# Mutational analysis of a minibinder against an MPN domain-containing protein

The target is an MPN domain-containing protein from Bacteroidota, possibly a single domain of it.

Target sequence: MMPVFADLNHEEFWILILNTANRVIGKQIISKGGLAGTVADPKIIFKTALEHNAAFIILAHNHPSGNLKPSTQDLQLTKKLVEGGKMLDLQVLDHLILTDKGYYSFGDQGLI

Starting binder sequence: MKRITRILFQVAIYFAREYARELGVSDEEFERWVEQNFSPEDFERIFRDRGFSLRRVVRFVSEYFRRQ

Predicted structure:
Amino acid sequence: MMPVFADLNHEEFWILILNTANRVIGKQIISKGGLAGTVADPKIIFKTALEHNAAFIILAHNHPSGNLKPSTQDLQLTKKLVEGGKMLDLQVLDHLILTDKGYYSFGDQGLI
Amino acid sequence: MKRITRILFQVAIYFAREYARELGVSDEEFERWVEQNFSPEDFERIFRDRGFSLRRVVRFVSEYFRRQ
């Protein structure tokens, strides 16, 4: 009934697309993974963001386990996207891991 | 307002709008609702007091528009 991540038994990775006024103007699902993890392709993420004229993006995904700790793959992906975003003048504002009870922010941890 | 609070507010507004659309609420009606009922200050207070929960946001929207 409520559209929250608690109903998913697998990971979804999406981007939120923001305009120059820092308003969210869209959401695009990038990948749907298995229970053990989600694989997101930087080429797809940047292609999608550019096609939607993003000025900024926020990365977001859920962990079905409820674990808020980022995986090694999450860390590696985030580094690639931040650096690539700098080259494309497309700032990654944050990467959020979301559960129905809380969040983890890469920005809060100094990783962005 | 703190950086993370501003980001989480934008996330909350986006999901609230999506849910309001599922209930048949126009974007214009939703924007008026936000101005009157879901201010950044209200969100910041709730976030400070209870933490962030998308479930709580969606419930709040659902309860408001169901009464309409």

All structures and outcomes below are computed predictions, and none has been measured experimentally.

## 1. Q10N

Q10, in binder helix 1, only grazes target N22, R23 and V24. The binder bearing Q10N is predicted to stick to the target about as well as the starting design, which remains the current lead. The shorter amide hydrogen-bonds to the target N22 backbone, while binder R55 loses contact with target D100; these changes may offset each other.

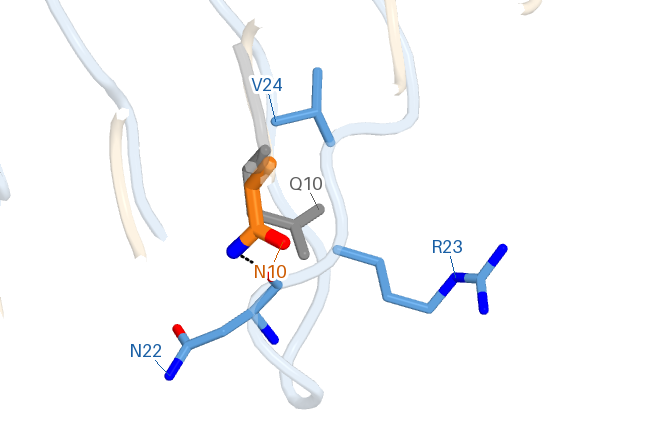
Q10N beside target N22, R23 and V24, with the old side chain gray, the new one orange and target residues blue. The close-ups each come from a single predicted structure, whose polar contacts are dashed; the text counts only contacts that most of the models share.

## 2. Y19R/D42R

Y19 in helix 1 packs against target P3, whereas D42 in helix 3 has no persistent partner. With Y19R/D42R in place, predicted binding is stronger, and this mutant becomes the current lead. R19 merely brushes target M2, R42 makes no steady contact, and binder Y14 loses its hydrogen bond to the target K27 backbone. The contacts explain neither the gain nor which mutation provides it.

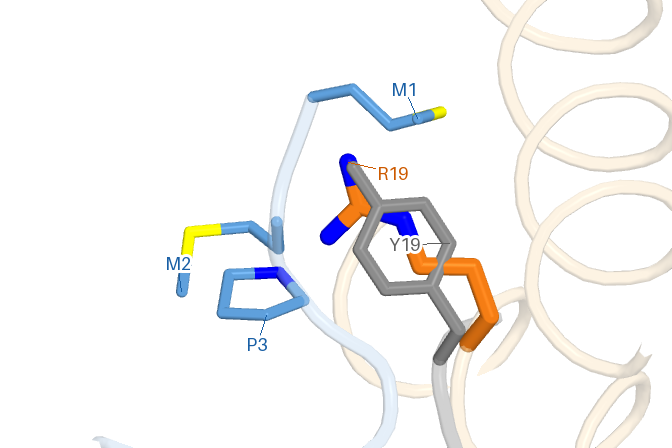
Y19R near target M1, M2 and P3.

## 3. I4N/L54T

I4 in helix 1 rests on target Y103, S105 and D108, and L54 in helix 4 on target V4. In the I4N/L54T mutant, modelled recognition of the target is much poorer, and both mutations are dropped. N4 hydrogen-bonds to D108 but leaves Y103 and S105, while T54 hardly reaches target L98. New contacts elsewhere apparently cannot compensate for replacing two hydrophobic side chains with polar ones.

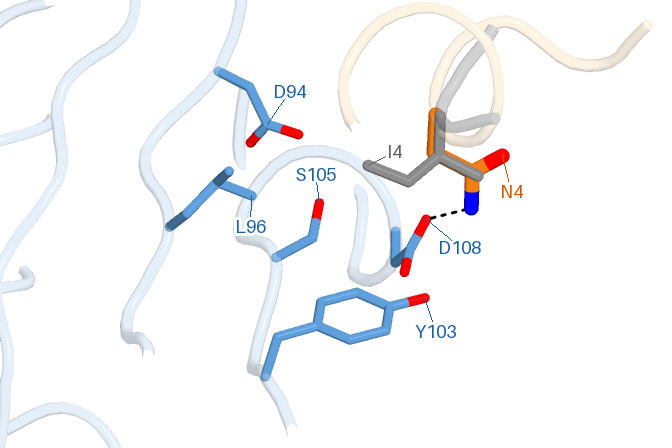
I4N with target Y103, S105 and D108.

## 4. I4F/Q10E

I4 contacts target Y103, S105 and D108, and in the current lead Q10 lies against target R23. The I4F/Q10E mutant is predicted to bind far less strongly and is discarded. No reliable pose emerges. A phenyl ring may be too bulky for position 4, although Q10E could also contribute.

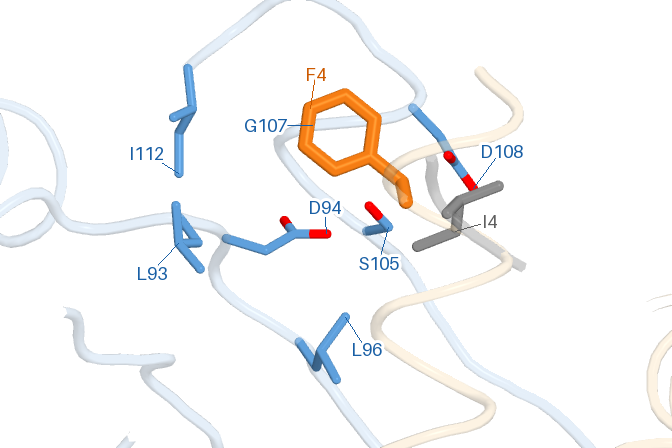
I4F among target L96, S105 and D108.

## 5. I4R/Q10N

The residues replaced are again I4, on target Y103, S105 and D108, and Q10, on target R23. If the binder undergoes I4R/Q10N, its complex is expected to form far less readily, so the current lead stands. R4 hydrogen-bonds to Y103 and forms a salt bridge with D108, and N10 bonds to the target N22 backbone. Since Q10N alone is neutral in the starting design, I4R is the likelier cause, suggesting that polar bonds cannot replace isoleucine's fit.

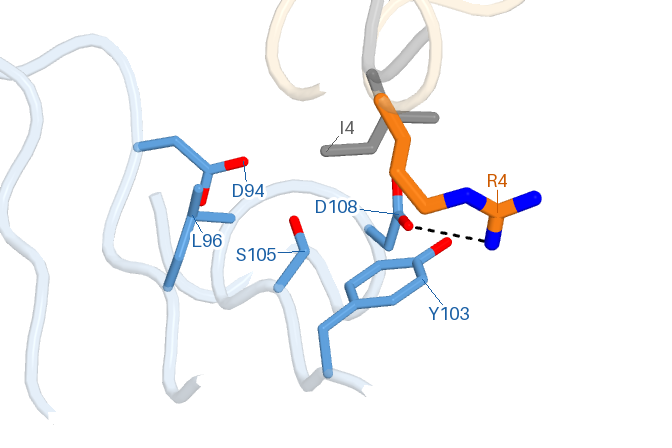
I4R with target Y103, S105 and D108.

## 6. V11Y

V11, in helix 1, packs against L16 on a target strand. V11Y is evaluated alone and gives a much looser predicted binder than the current lead, so valine stays. The complex cannot be modelled with confidence. A large, hydroxyl-bearing ring probably does not fit where a small aliphatic side chain meets L16.

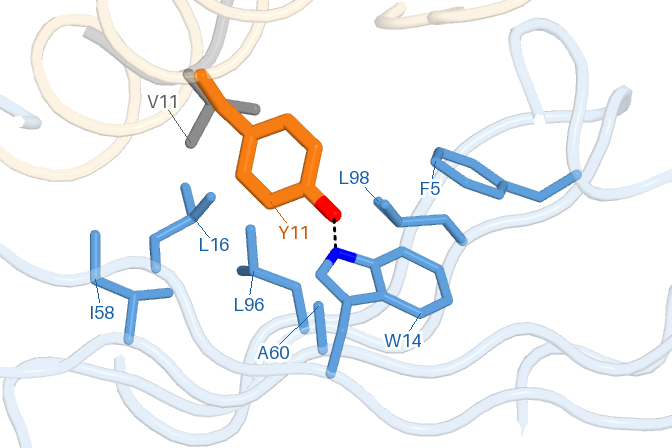
V11Y among target W14, L16, I58 and L96.

## 7. R55H

R55, in helix 4, touches target M1. The binder bearing R55H is predicted to hold the target about as well as the current lead, which is retained. H55 lies against target D100, binder Y14 gains contact with target L16, and binder S53 loses its hydrogen bond to the D100 backbone. Arginine's length and charge therefore seem dispensable here.

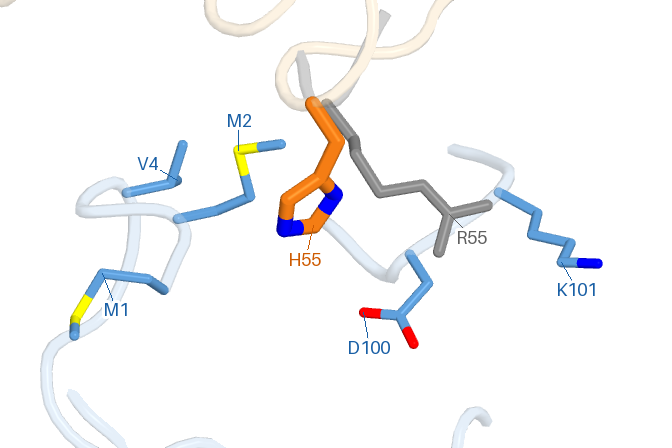
R55H near target M1 and D100.

## 8. I4L/L54M

I4 sits on target Y103, S105 and D108, and L54 on target V4. With I4L/L54M in place, computed binding is far weaker, and the pair is rejected. L4 keeps Y103 and D108 but loses S105, M54 only skims V4, and binder S53 loses its bond to target D100. Both replacements are hydrophobic, so shape probably matters at one or both positions.

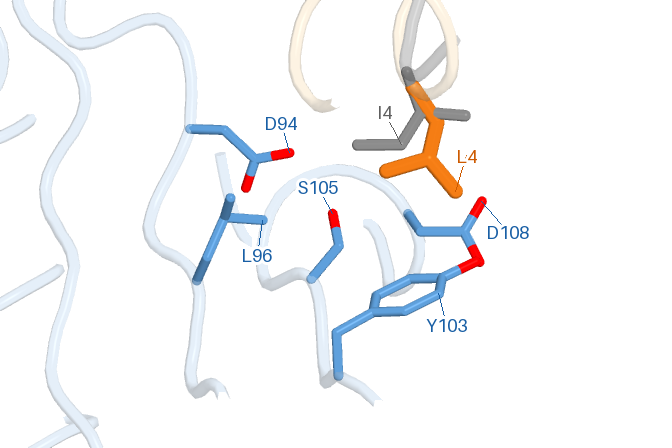
I4L with target Y103, S105 and D108.

## 9. F52E

F52, in the binder loop before helix 4, packs against target Y103. In the F52E mutant, predicted recognition is intact but no better, and the current lead is unchanged. E52 still lies on Y103, perhaps through its methylene groups, and binder R55 gains contact with target F5. An aromatic ring appears unnecessary at this position.

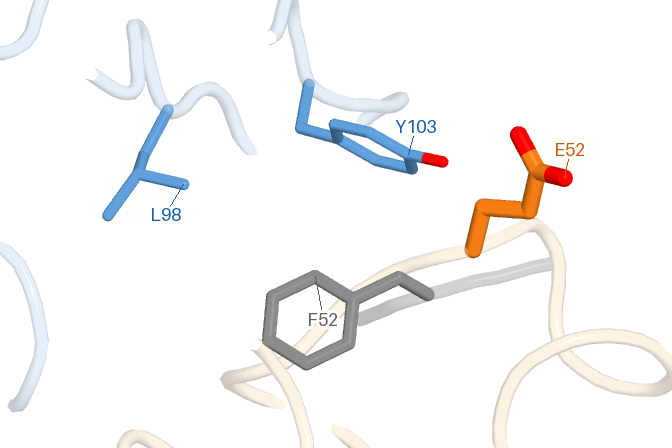
F52E beside target L98 and Y103.

## 10. I4L/F52L

I4 and F52 both touch target Y103, with I4 also reaching S105 and D108. The I4L/F52L mutant is expected to bind much less strongly and is set aside. Its placement on the target is uncertain. Position 52 tolerates glutamate and I4L also features in mutant 8, so suspicion falls on losing isoleucine's β-branched shape, though I4L is not tested alone.

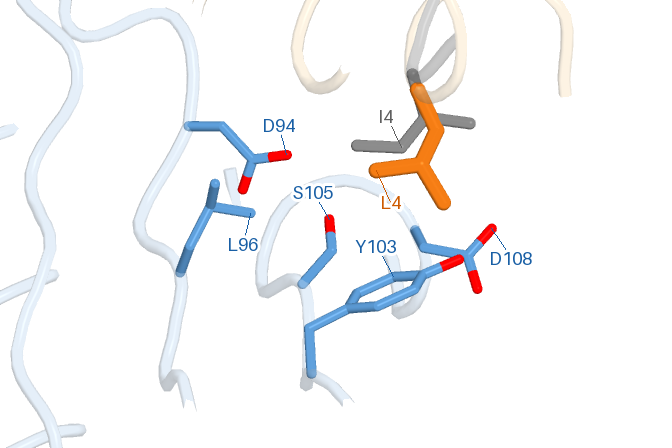
I4L near target L96, Y103, S105 and D108.

## 11. I7F/R55M

I7 in helix 1 lightly touches target I58, L93, D94 and L96, while R55 contacts target M1. If the binder undergoes I7F/R55M, the complex is predicted to form much less readily, and neither mutation is kept. No dependable pose is obtained. Because position 55 accepts histidine, crowding by F7 is plausible, but R55M cannot be excluded.

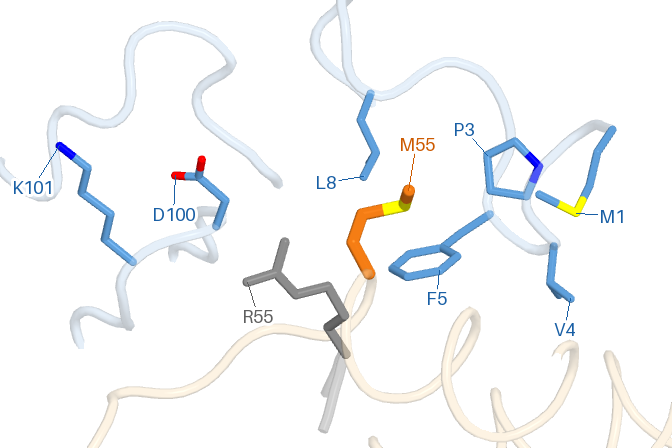
R55M near target M1, V4 and D100.

## 12. R3L/V11K

R3 in helix 1 hydrogen-bonds to the target L93 backbone, and V11 meets target L16. Evaluated together, R3L/V11K give a far looser predicted binder, leaving the current lead in place. The binder has no well-defined position. L3 lacks arginine's hydrogen-bond donors, and K11 would bring a long, charged chain to a hydrophobic surface; either could be responsible.

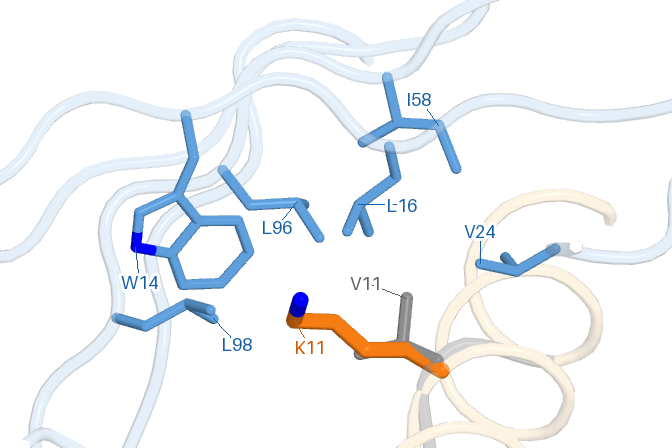
V11K, overlaid on the earlier design's pose, among target W14, L16 and I58.

## 13. F15N/R55Y

F15 in helix 1 packs against target V4 and W14, and R55 against target M1. The binder bearing F15N/R55Y is modelled as sticking far worse than the current lead and is not retained. N15 just brushes target K27, Y55 grazes target M2, P3 and V4, and binder I4 loses target D108. Losing the phenyl ring's hydrophobic packing is a likely cause, although the mutations are not separated.

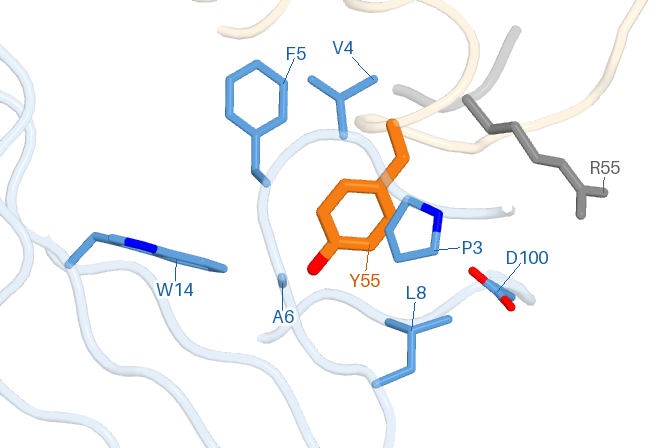
R55Y near target P3, V4 and F5.

## 14. I7L/S53T

I7 makes only slight contact with target I58, L93, D94 and L96, while loop residue S53 hydrogen-bonds to the target D100 backbone. With I7L/S53T in place, predicted binding is stronger, making this the current lead. L7 settles against I58 and D94, whereas T53 gives up the hydrogen bond. Binder R3 gains a bond to target S105, and binder Y14 packs on target I25 and regains the K27 backbone. Better seating of helix 1 may explain the gain, but neither mutation is isolated.

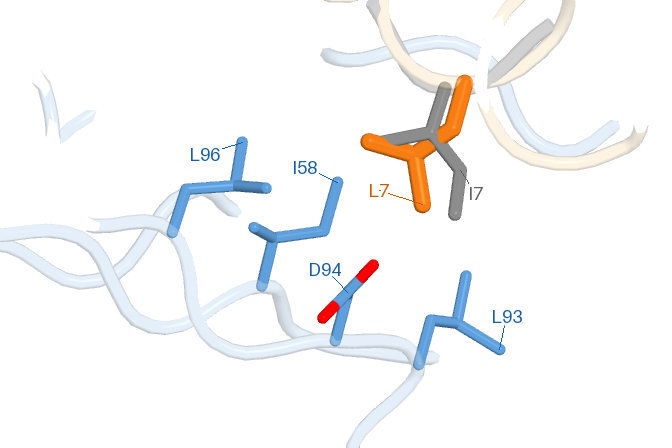
I7L with target I58, L93, D94 and L96.

## 15. S62M

S62, in helix 4, has no lasting contact with the target. In the S62M mutant, computed recognition is much poorer, so serine stays. M62 reaches target M2 and binder F47 regains target Y103, but binder Y14 loses target I25 and binder L54 loses target L98. The larger side chain may shift the binder, though these changes hardly account for so large a decline.

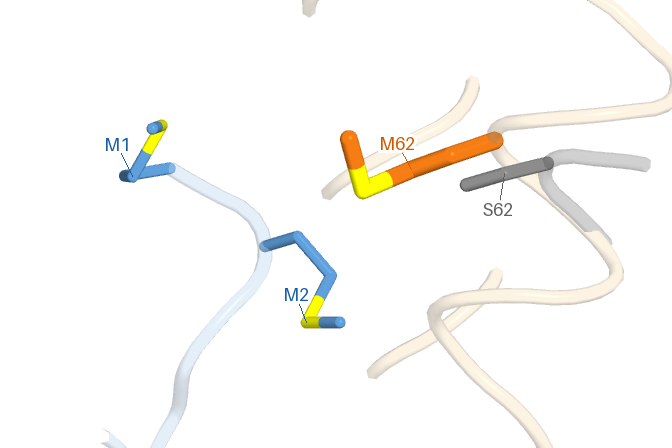
S62M beside target M1 and M2.

## 16. G51P

G51, in the loop before helix 4, makes no steady target contact. The G51P mutant is predicted to bind more strongly and becomes the current lead. P51 packs against K101 in a target loop. Proline adds nonpolar surface and restricts the backbone, which may hold the binder loop in a suitable conformation.

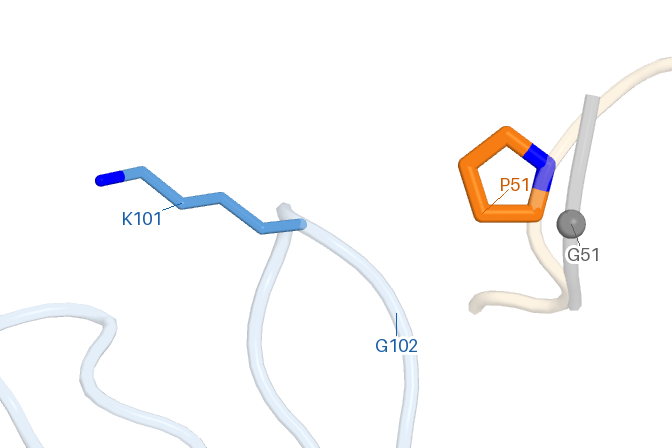
G51P beside target K101 and G102.

## 17. I13E

I13, in helix 1, has no consistent partner on the target. If the binder undergoes I13E, the complex is expected to form more readily, and the mutation is carried forward. E13 forms a salt bridge with target R23. This pairing probably outweighs any repulsion from binder R17, which now also lies near R23.

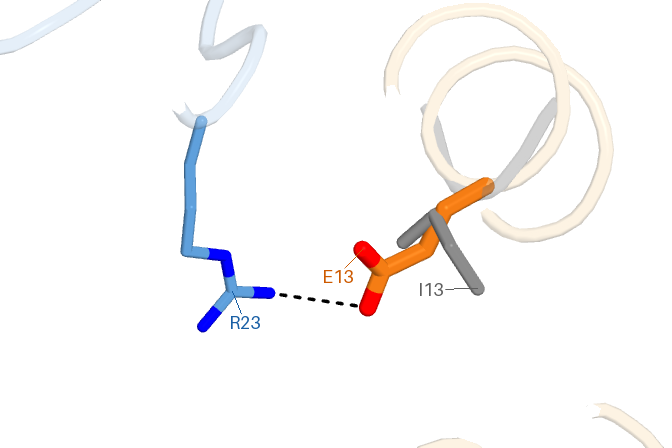
I13E beside target R23.

## Final design and target preferences

The best design is mutant 17, carrying I7L/I13E/Y19R/D42R/G51P/S53T. It is predicted to bind far better than the starting design, with a confidently modelled interface.

Final binder sequence: MKRITRLLFQVAEYFARERARELGVSDEEFERWVEQNFSPERFERIFRDRPFTLRRVVRFVSEYFRRQ

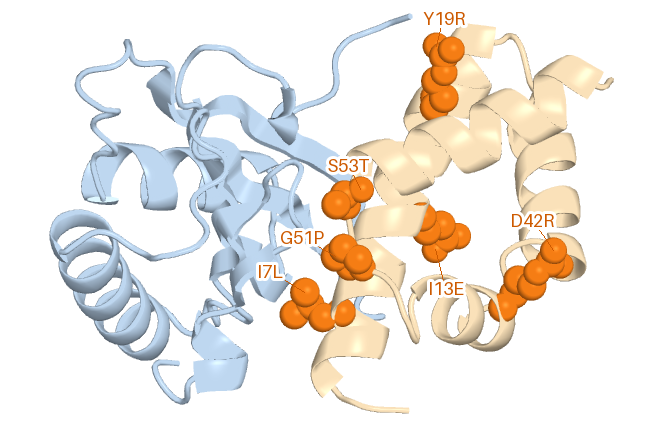
The final complex, with the target pale blue, the binder pale orange and side chains that differ from the start as orange spheres.

The predictions favor a closely fitting hydrophobic face on binder helix 1: isoleucine at position 4 against target Y103, S105 and D108, leucines at 7 and 8 around target L96, and a small valine at 11 against target L16. Aromatic Y14 and F15 cover target V24–K27 and W14, and L54 in helix 4 meets target F5 and L98.

Around this core, the models favor complementary charges, with binder R3 paired to target D94 and binder E13 to target R23, plus proline at 51 against target K101. Positions 10, 52 and 55 accept asparagine, glutamate and histidine, respectively, without predicted benefit.

The changes to avoid, according to these predictions, are tyrosine at 11 and methionine at 62. Replacing I4 also looks unfavorable, as do a bulky ring at 7, a charge at 11 and substitutions of R3, F15 or L54, although that evidence comes only from double mutants.